# Antibody Fv variants against a Burkholderiaceae DUF2623 family protein

Target, a DUF2623 family protein from Burkholderiaceae: MTQRTNMATTLFEVGFQAGLDADEAPDAFDMSRYKQHYVLGFVVGRSIVESGQRASRMAGAAMAGELGARYSLPLDLLLVELEFSLEQKEKVRSSYEKITEGAKNG

Starting Fv, numbered sequentially along each chain: VH: EVQLQQSGGELAKPGASVKMSCKSSGYAFTDFLSHWAKQAAGAGLEWIGYIFAGNGNTAYNAAFKGKATLAADKSSSTAYMAAAALTSEDSAVYYCARITKFTESYWGQGTTLTVSS VL: DVLMTQAPLTLPVSLGDQASISCRSSQALDYGNYGSFVEWYLQKPGQSPALLIYKASNRASGVPDRFSGSGSGTDFTLKISRVEAEDLGVYYCFQNLRTPFTFGGGTKLEIK

Computed backbone of the complex, before any changes:
């Protein structure tokens, strides 16, 4: 069962590959020029790279939450579109909220 | 119906260049990666690279950097591969493909390049 | 680069036999619930590669249910429950997670 339109699915896939191939995550200004599902795919691709580099799926989930917040992806969209385990999604949420909570207090 | 129609076979001399094309129909060309692969006679398949027509971004197999150059023309839904400084080792069938992770992939019919020494 | 190692190189069968082709990757090709990023192709003589399986186990449209793919992590298998004459050709596994994308060396399915 797909949760995306055909166009959203194709943008997600292109972003996903871009995230896998990138040397590092660009800043939020650079990412603001892309459509939401491309950015979502990019975040997932970076999560995979981080999980491999750290040998930790939870580290990958933390990065997904952090980047999702920095790139202003809605948290509910991020959690719905990620095909992560429940434990990973909890880490996504907590990492996301650390960033958004820090911005409020700052 | 998804179709990738490749240009006709090429005969080239060593040292020359070639540019082959891949015209797409039945899908939104700018929404997908266009991939290229090489298959020398009697050999397996080797991935060359991709281009995203939506923004022009490319990725290359290191073995083909400096040999192959990928381009795309949005207005004609056509992907191109150019190969330079040809040698007999470049003789092969070259495929374009719409390769995806989450849906089905589709391949062109191939373009045969023969580099005669 | 992810190395994809296929076995066997040549698989002689009789029509109606079950056939099994293995593919091992040098790195894990799965992540979370996204599955494994492995495809299987059949290339018949004189033809371009034709997709059989994507994401390790999903049959492409029009592919008969005698074809099945399985595996996760680094070990993947394609099975043909009853080989037919139209199934003869060279089978390739392919990973499409990490650039450069890489193919296995191929397995030629042929009549004994």
């Amino acid at each position: 069962m797909t949760q995306r339109t055909n166009m959203a699915t194709t943008l997600f896939e292109v972003g996903f590959q871009a995230g896998l191939d990138a040397d590092e995550a660009p800043d939020a200004f650079d990412m603001s020029r892309y459509k939401q599902h491309y950015v979502l795919g990019f975040v997932v691709g970076r999560s995979i790279v981080e999980s491999g580099q750290r040998a930790s799926r939870m580290a990958g989930a933390a990065m997904a939450g952090e980047l999702g917040a920095r790139y202003s992806l809605p948290l509910d969209l991020l959690l719905v579109e990620l095909e992560f385990s429940l434990e990973q999604k909890e880490k996504v949420r907590s990492s996301y909220e650390k960033i958004t909570e820090g911005a409020k207090n700052g | 119906e998804v179709q990738l129609q490749q240009s006709g076979g090429e005969l080239a001399k060593p040292g020359a260049s070639v540019k082959m094309s891949c015209k797409s129909s039945g899908y939104a060309f700018t929404d997908f990666l266009s991939h290229w692969a090489k298959q020398a006679a009697g050999a397996g398949l080797e991935w060359i690279g991709y281009i995203f027509a939506g923004n022009g971004n490319t990725a290359y197999n290191a073995a083909f950097k400096g040999k192959a150059t990928l381009a795309a023309d949005k207005s004609s839904s056509t992907a191109y591969m150019a190969a330079a400084a040809l040698t007999s080792e470049d003789s092969a069938v070259y495929y374009c493909a719409r390769i995806t992770k989450f849906t089905e992939s589709y391949w062109g019919q191939g373009t045969t390049l023969t580099v005669s020494s | 680069d992810v190395l994809m190692t296929q076995a066997p190189l040549t698989l002689p069968v009789s029509l109606g036999d079950q056939a099994s082709i293995s593919c091992r990757s040098s790195q894990a090709l799965d992540y979370g619930n996204y599955g494994s990023f492995v495809e299987w192709y059949l290339q018949k003589p004189g033809q371009s590669p034709a997709l059989l399986i994507y994401k390790a186990s999903n049959r492409a449209s029009g592919v008969p249910d005698r074809f099945s793919g399985s595996g996760s992590g680094t070990d993947f298998t394609l099975k043909i429950s009853r080989v037919e004459a139209e199934d003869l050709g060279v089978y390739y596994c392919f990973q499409n997670l990490r650039t450069p994308f890489t193919f296995g060396g191929g397995t030629k399915l042929e009549i004994k």

Every structure and binding outcome here is a computed prediction, with no measurement behind it.

1. For binding to the target, heavy F32H/F52Y/T100S is predicted to be beneficial. Heavy His32 and Tyr52 keep their predecessors' contacts with target Thr10 and Val14, respectively. In CDR-H3, heavy Ser100 hydrogen-bonds to target Glu13, which the threonine only rested against. Pairing a hydroxyl with this acidic residue may help, though the three edits cannot be separated. The variant becomes the template.

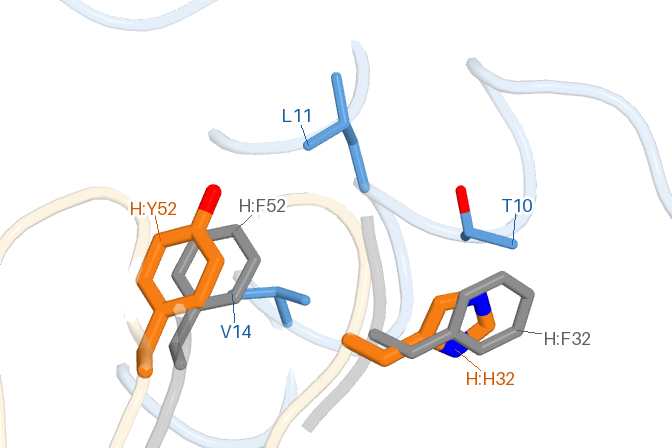
Heavy F52Y/F32H beside target Thr10, Leu11 and Val14, with old side chains gray, new ones orange and target residues blue. Only one of the repeated predictions is pictured each time, with dashes for its possible hydrogen bonds; some don't hold up in repeat predictions, and the text doesn't count them.

2. Our calculations indicate that heavy Y52K with light F37Y strongly disfavors complex formation. In the template, heavy Tyr52 lies against target Val14 and light Phe37 against target Phe16. The variant cannot be placed reliably on the target, so its contacts are unknown. A charge beside valine or an extra hydroxyl beside phenylalanine could each be costly. Neither edit is kept.

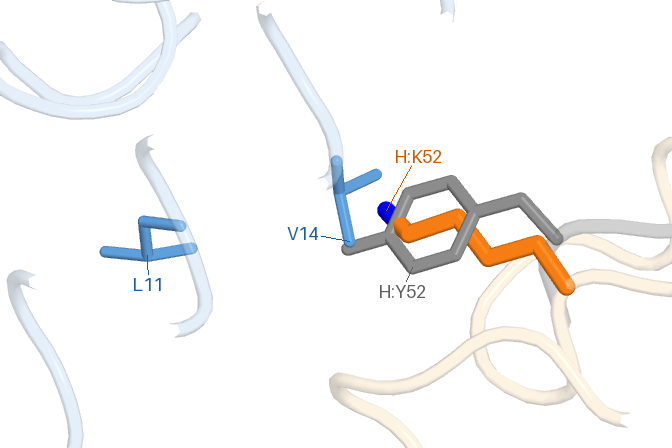
Heavy Y52K with target Leu11 and Val14.

3. In simulations of the complex, the heavy S100A variant is predicted to bind less favorably than the template. Removing the hydroxyl removes the hydrogen bond to target Glu13, which alanine only grazes. This suggests that the acid prefers a polar neighbor, although the contacts of light Tyr34 also shift. Heavy Ser100 stays.

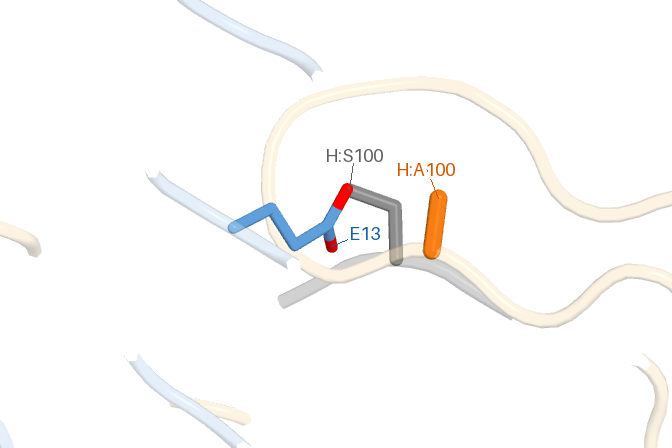
Heavy S100A with target Glu13.

4. Adding heavy G54F/N55D to CDR-H2 should make binding tighter, according to the prediction. Heavy Gly54 has no lasting contact, whereas phenylalanine sets its ring against Tyr34 in a target loop. Heavy Asp55 preserves the asparagine's hydrogen bond to that tyrosine and also nestles against it, while heavy Tyr52 now reaches target Tyr38. Fuller coverage of these aromatic residues probably explains the gain, and both edits enter the template.

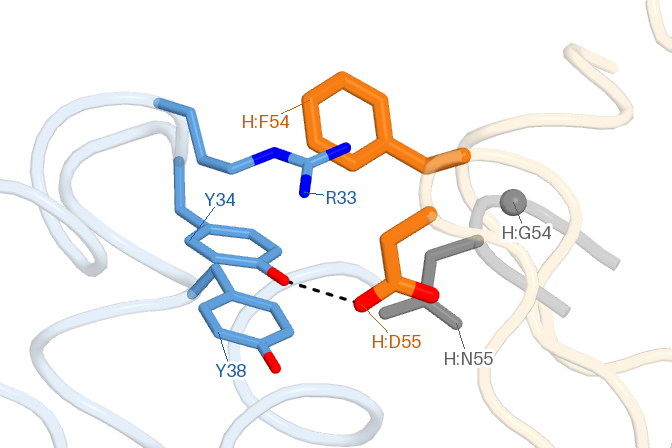
Heavy G54F/N55D with target Arg33, Tyr34 and Tyr38.

5. Consider light N33K, in CDR-L1. Relative to the template, the predicted affinity is raised. The asparagine simply leans on target Glu83. Lysine touches both target Glu81 and Glu83, forms a salt bridge with Glu81 and a hydrogen bond to its backbone, and uses its own backbone to bond with Glu83. A long, positive side chain appears well matched to this acidic patch, and the edit is carried forward.

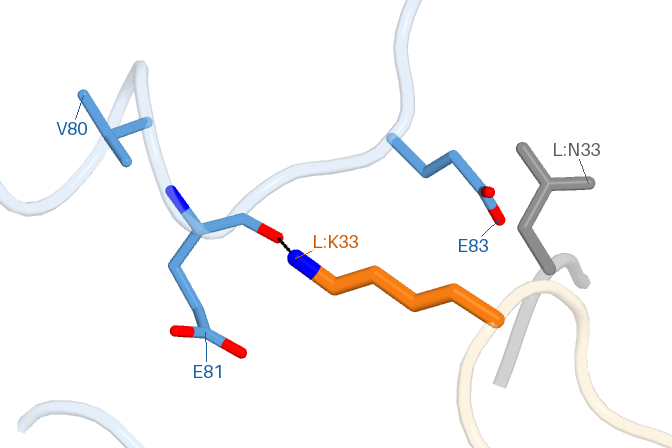
Light N33K with target Val80, Glu81 and Glu83.

6. Light Y34R/T99E is predicted to be detrimental to binding. Light Tyr34 covers target Phe12 and Val44 and hydrogen-bonds to Glu81. Arginine gains a salt bridge to target Glu81 but loses Val44, and light Lys33 gives up some of its own Glu81 contacts. In CDR-L3, glutamate at light 99 bonds to target Gln17 but puts a negative charge near Asp21, the threonine's former hydrogen-bond partner. Either repulsion or lost nonpolar contact could be responsible, and both edits are dropped.

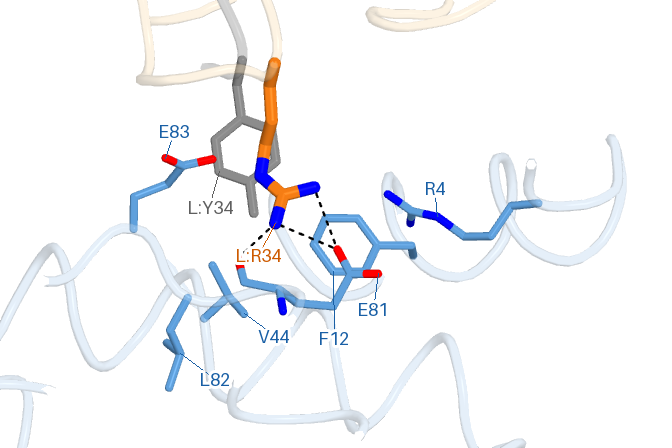
Light Y34R with target Phe12, Val44, Glu81 and Glu83.

7. Our calculations indicate that heavy D31T/S100T with light L97S is roughly neutral toward complex formation. Heavy Thr31 adds target Met7 to the aspartate's contact with Leu11. Heavy Thr100 still touches target Glu13 but without serine's hydrogen bond, and light 97 only skims target Gln17 and Leu20 as either residue. Gains and losses may cancel, or that bond may be dispensable in this setting. The template is unchanged.

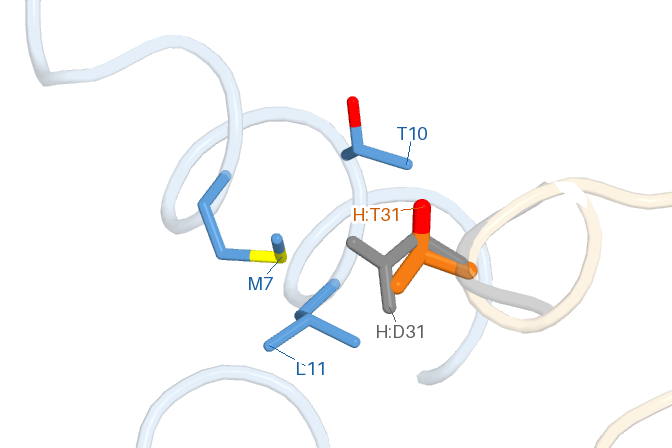
Heavy D31T with target Met7, Thr10 and Leu11.

8. The heavy I99H variant is computed to bind less favorably than the template. Both side chains make only marginal contact with target Glu13, so direct contacts do not explain the result. Nearby heavy Lys101 loses its snug fit against target Gln17, which may mean that the isoleucine helps position CDR-H3. Heavy Ile99 is retained.

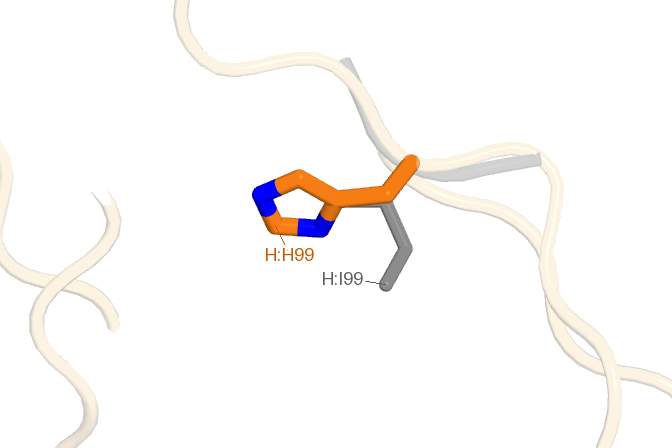
Heavy I99H, with no target residue close enough to be drawn.

9. Introducing heavy Y52V is expected to make binding much weaker. Tyrosine spans target Val14 and Tyr38, while the shorter valine reaches only Val14. Heavy Asp55 also sits less closely against target Tyr34, and heavy Leu33 loses target Gln17. Nonpolar character alone seems insufficient here; a large ring probably both fills the space and supports its neighbors. The template keeps heavy Tyr52.

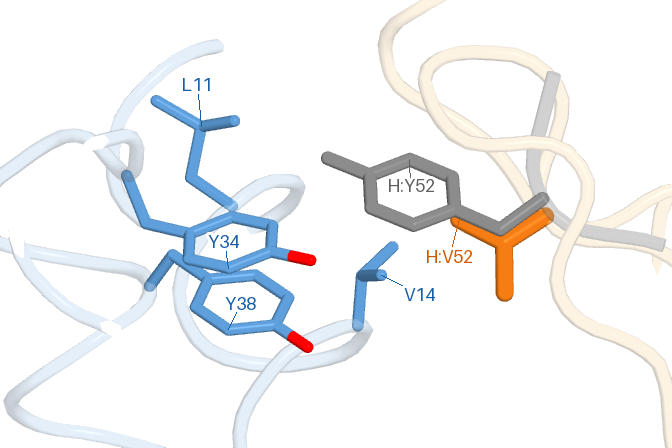
Heavy Y52V with target Leu11, Val14, Tyr34 and Tyr38.

10. Consider light Y31F. Computed affinity is neither appreciably raised nor lowered relative to the template. Phenylalanine keeps the tyrosine's contact with target Ile48 and adds Phe16 and Val44. Meanwhile, light Tyr34 loses target Val44 and light Lys33 loses its salt bridge, so contacts look redistributed more than improved. The edit is not adopted.

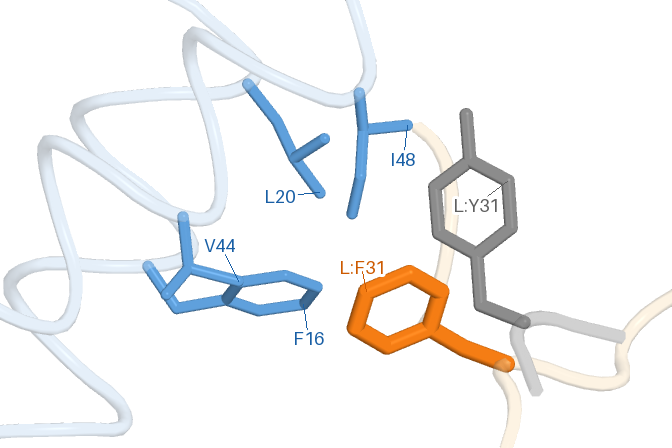
Light Y31F with target Phe16, Leu20, Val44 and Ile48.

11. For binding to the target, heavy A53P with light D30T/R98F is computed to be beneficial. Heavy 53 and light 30 have no persistent target contact before or after. Light Arg98 brushes target Leu20 and Val49, and phenylalanine brushes only Leu20, though neighboring light Leu97 now settles against that leucine. These contacts explain little; changes in loop shape, or one less charge beside a nonpolar surface, may contribute. All three edits join the template.

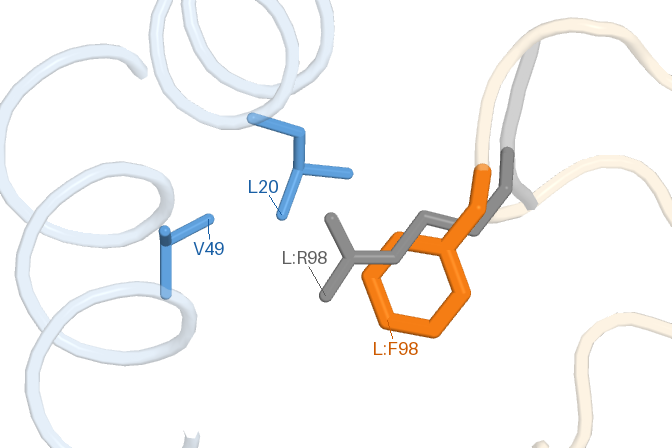
Light R98F with target Leu20 and Val49.

12. Our calculations indicate that heavy F54Y is about neutral toward complex formation. The ring stays against target Tyr34, and the new hydroxyl bonds to the backbone of target Arg33. That bond may merely offset the cost of taking both partners out of water. Heavy Phe54 remains in the template.

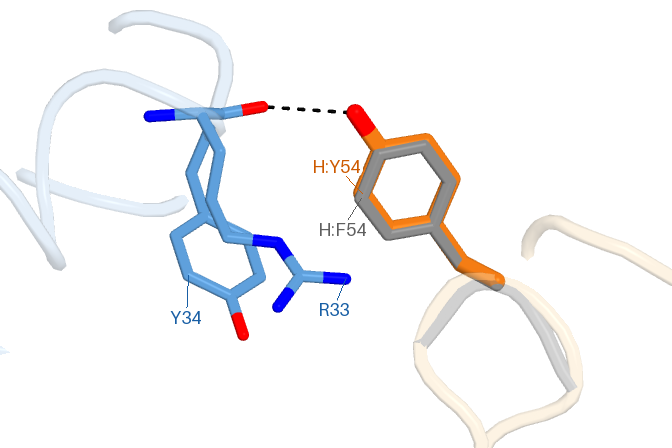
Heavy F54Y with target Arg33 and Tyr34.

13. In simulations, the light K33R variant is predicted to bind about as favorably as the template. Arginine reproduces the lysine's contacts with target Glu81 and Glu83, including the salt bridge, but also approaches the like-charged target Arg4. Either long basic residue appears to serve, and light Lys33 is kept.

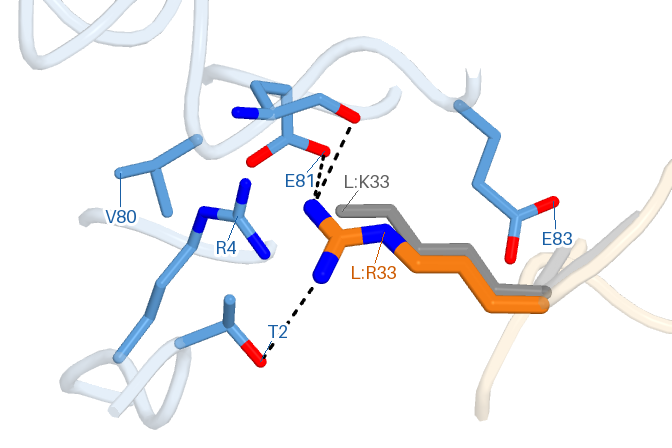
Light K33R with target Arg4, Glu81 and Glu83.

14. Adding heavy F54T with light Y34A/F101T should, by prediction, make binding far weaker. Heavy Thr54 no longer holds target Tyr34, and light Thr101 loses the phenylalanine's contact with target Gln17. Light Ala34 gives up target Phe12, Val44 and Glu81, leaving just a glancing touch on Glu83. Removing three rings from separate parts of the interface likely costs much buried surface, though the share of each is unknown. None of these edits is kept.

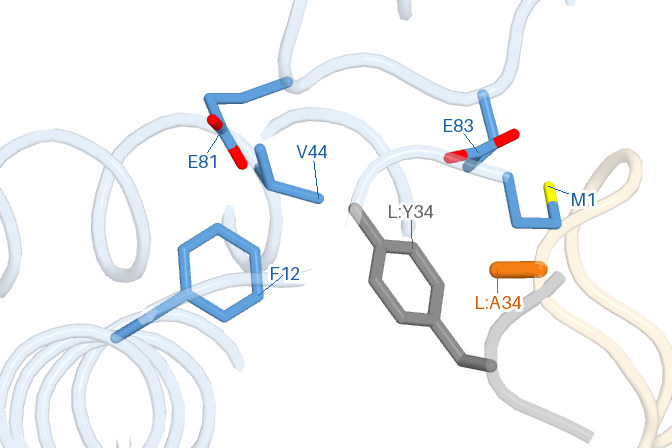
Light Y34A with target Phe12, Val44, Glu81 and Glu83.

15. Consider light Y31F again, now on the template from variant 11. Predicted affinity is essentially unchanged. Both rings rest against target Ile48, and the extra contacts seen in variant 10 do not recur. The two results suggest that the hydroxyl contributes little, and light Tyr31 stays.

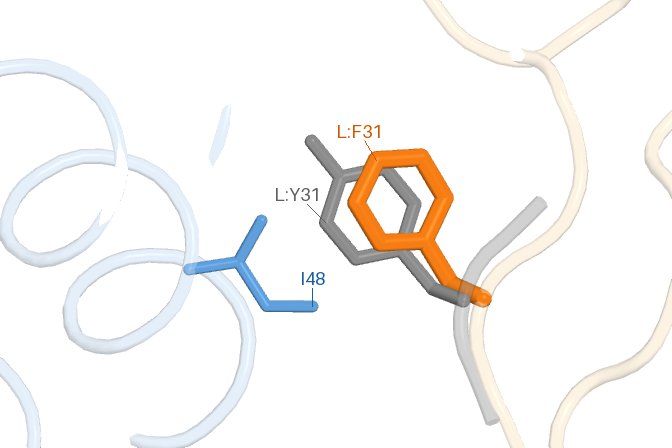
Light Y31F with target Ile48.

16. Light Y31S/Y34D is predicted to be detrimental to binding. Light Ser31 scarcely reaches target Ile48, and light Asp34 keeps none of the tyrosine's contacts with target Phe12, Val44 and Glu81. Light Lys33 also loses its hold on Glu81, salt bridge included. Short polar residues probably leave the nonpolar surface uncovered, and aspartate may be unwelcome near the target's glutamates. The edits are discarded.

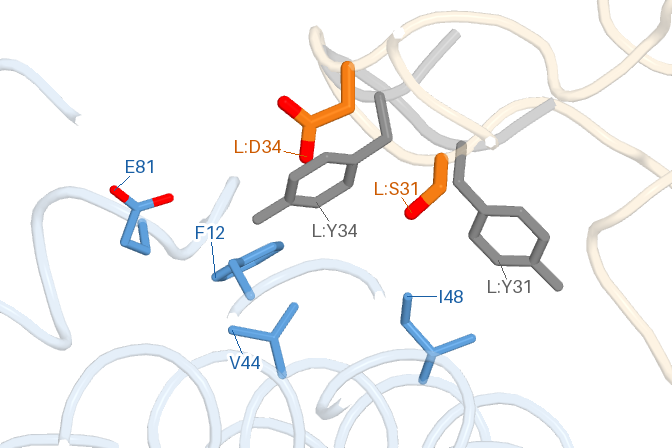
Light Y31S/Y34D with target Phe12, Val44, Ile48 and Glu81.

The best design overall is variant 11, which carries heavy F32H/F52Y/A53P/G54F/N55D/T100S and light D30T/N33K/R98F. It is predicted to bind far better than the starting Fv, with a confidently modelled interface.

Final sequence: VH: EVQLQQSGGELAKPGASVKMSCKSSGYAFTDHLSHWAKQAAGAGLEWIGYIYPFDGNTAYNAAFKGKATLAADKSSSTAYMAAAALTSEDSAVYYCARISKFTESYWGQGTTLTVSS VL: DVLMTQAPLTLPVSLGDQASISCRSSQALTYGKYGSFVEWYLQKPGQSPALLIYKASNRASGVPDRFSGSGSGTDFTLKISRVEAEDLGVYYCFQNLFTPFTFGGGTKLEIK

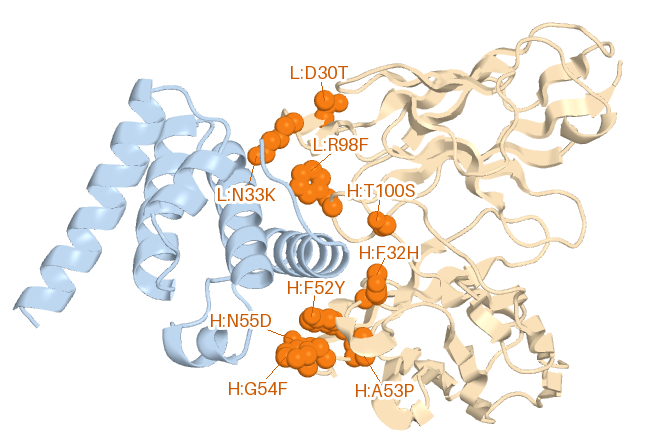
The whole final complex, with the target pale blue, the binder pale orange and side chains that differ from the start as orange spheres.

The predictions favor a binder that covers the target's helical face from Thr10 to Asp21 and reaches the patches on either side. On that face, they favor a small hydroxyl-bearing residue at heavy 100 beside target Glu13, and isoleucine over histidine at heavy 99. Heavy Tyr50, Lys101 and Phe102 also engage this helix, but are never varied.

On one side, the models favor aromatic rings in CDR-H2: tyrosine at heavy 52 across target Val14 and Tyr38, and phenylalanine or tyrosine at heavy 54 against target Tyr34, with heavy Asp55 as a hydrogen-bond partner. On the other, they favor lysine or arginine at light 33 for target Glu81 and Glu83. That charge is flanked by a ring at light 31 for target Ile48 and by tyrosine at light 34 for target Phe12 and Val44.

The predictions argue against shrinking these rings, most clearly at heavy 52, and against alanine at heavy 100. They also caution against charged residues at heavy 52 or light 34 and an acid at light 99 beside target Asp21, although those edits appear only in combinations.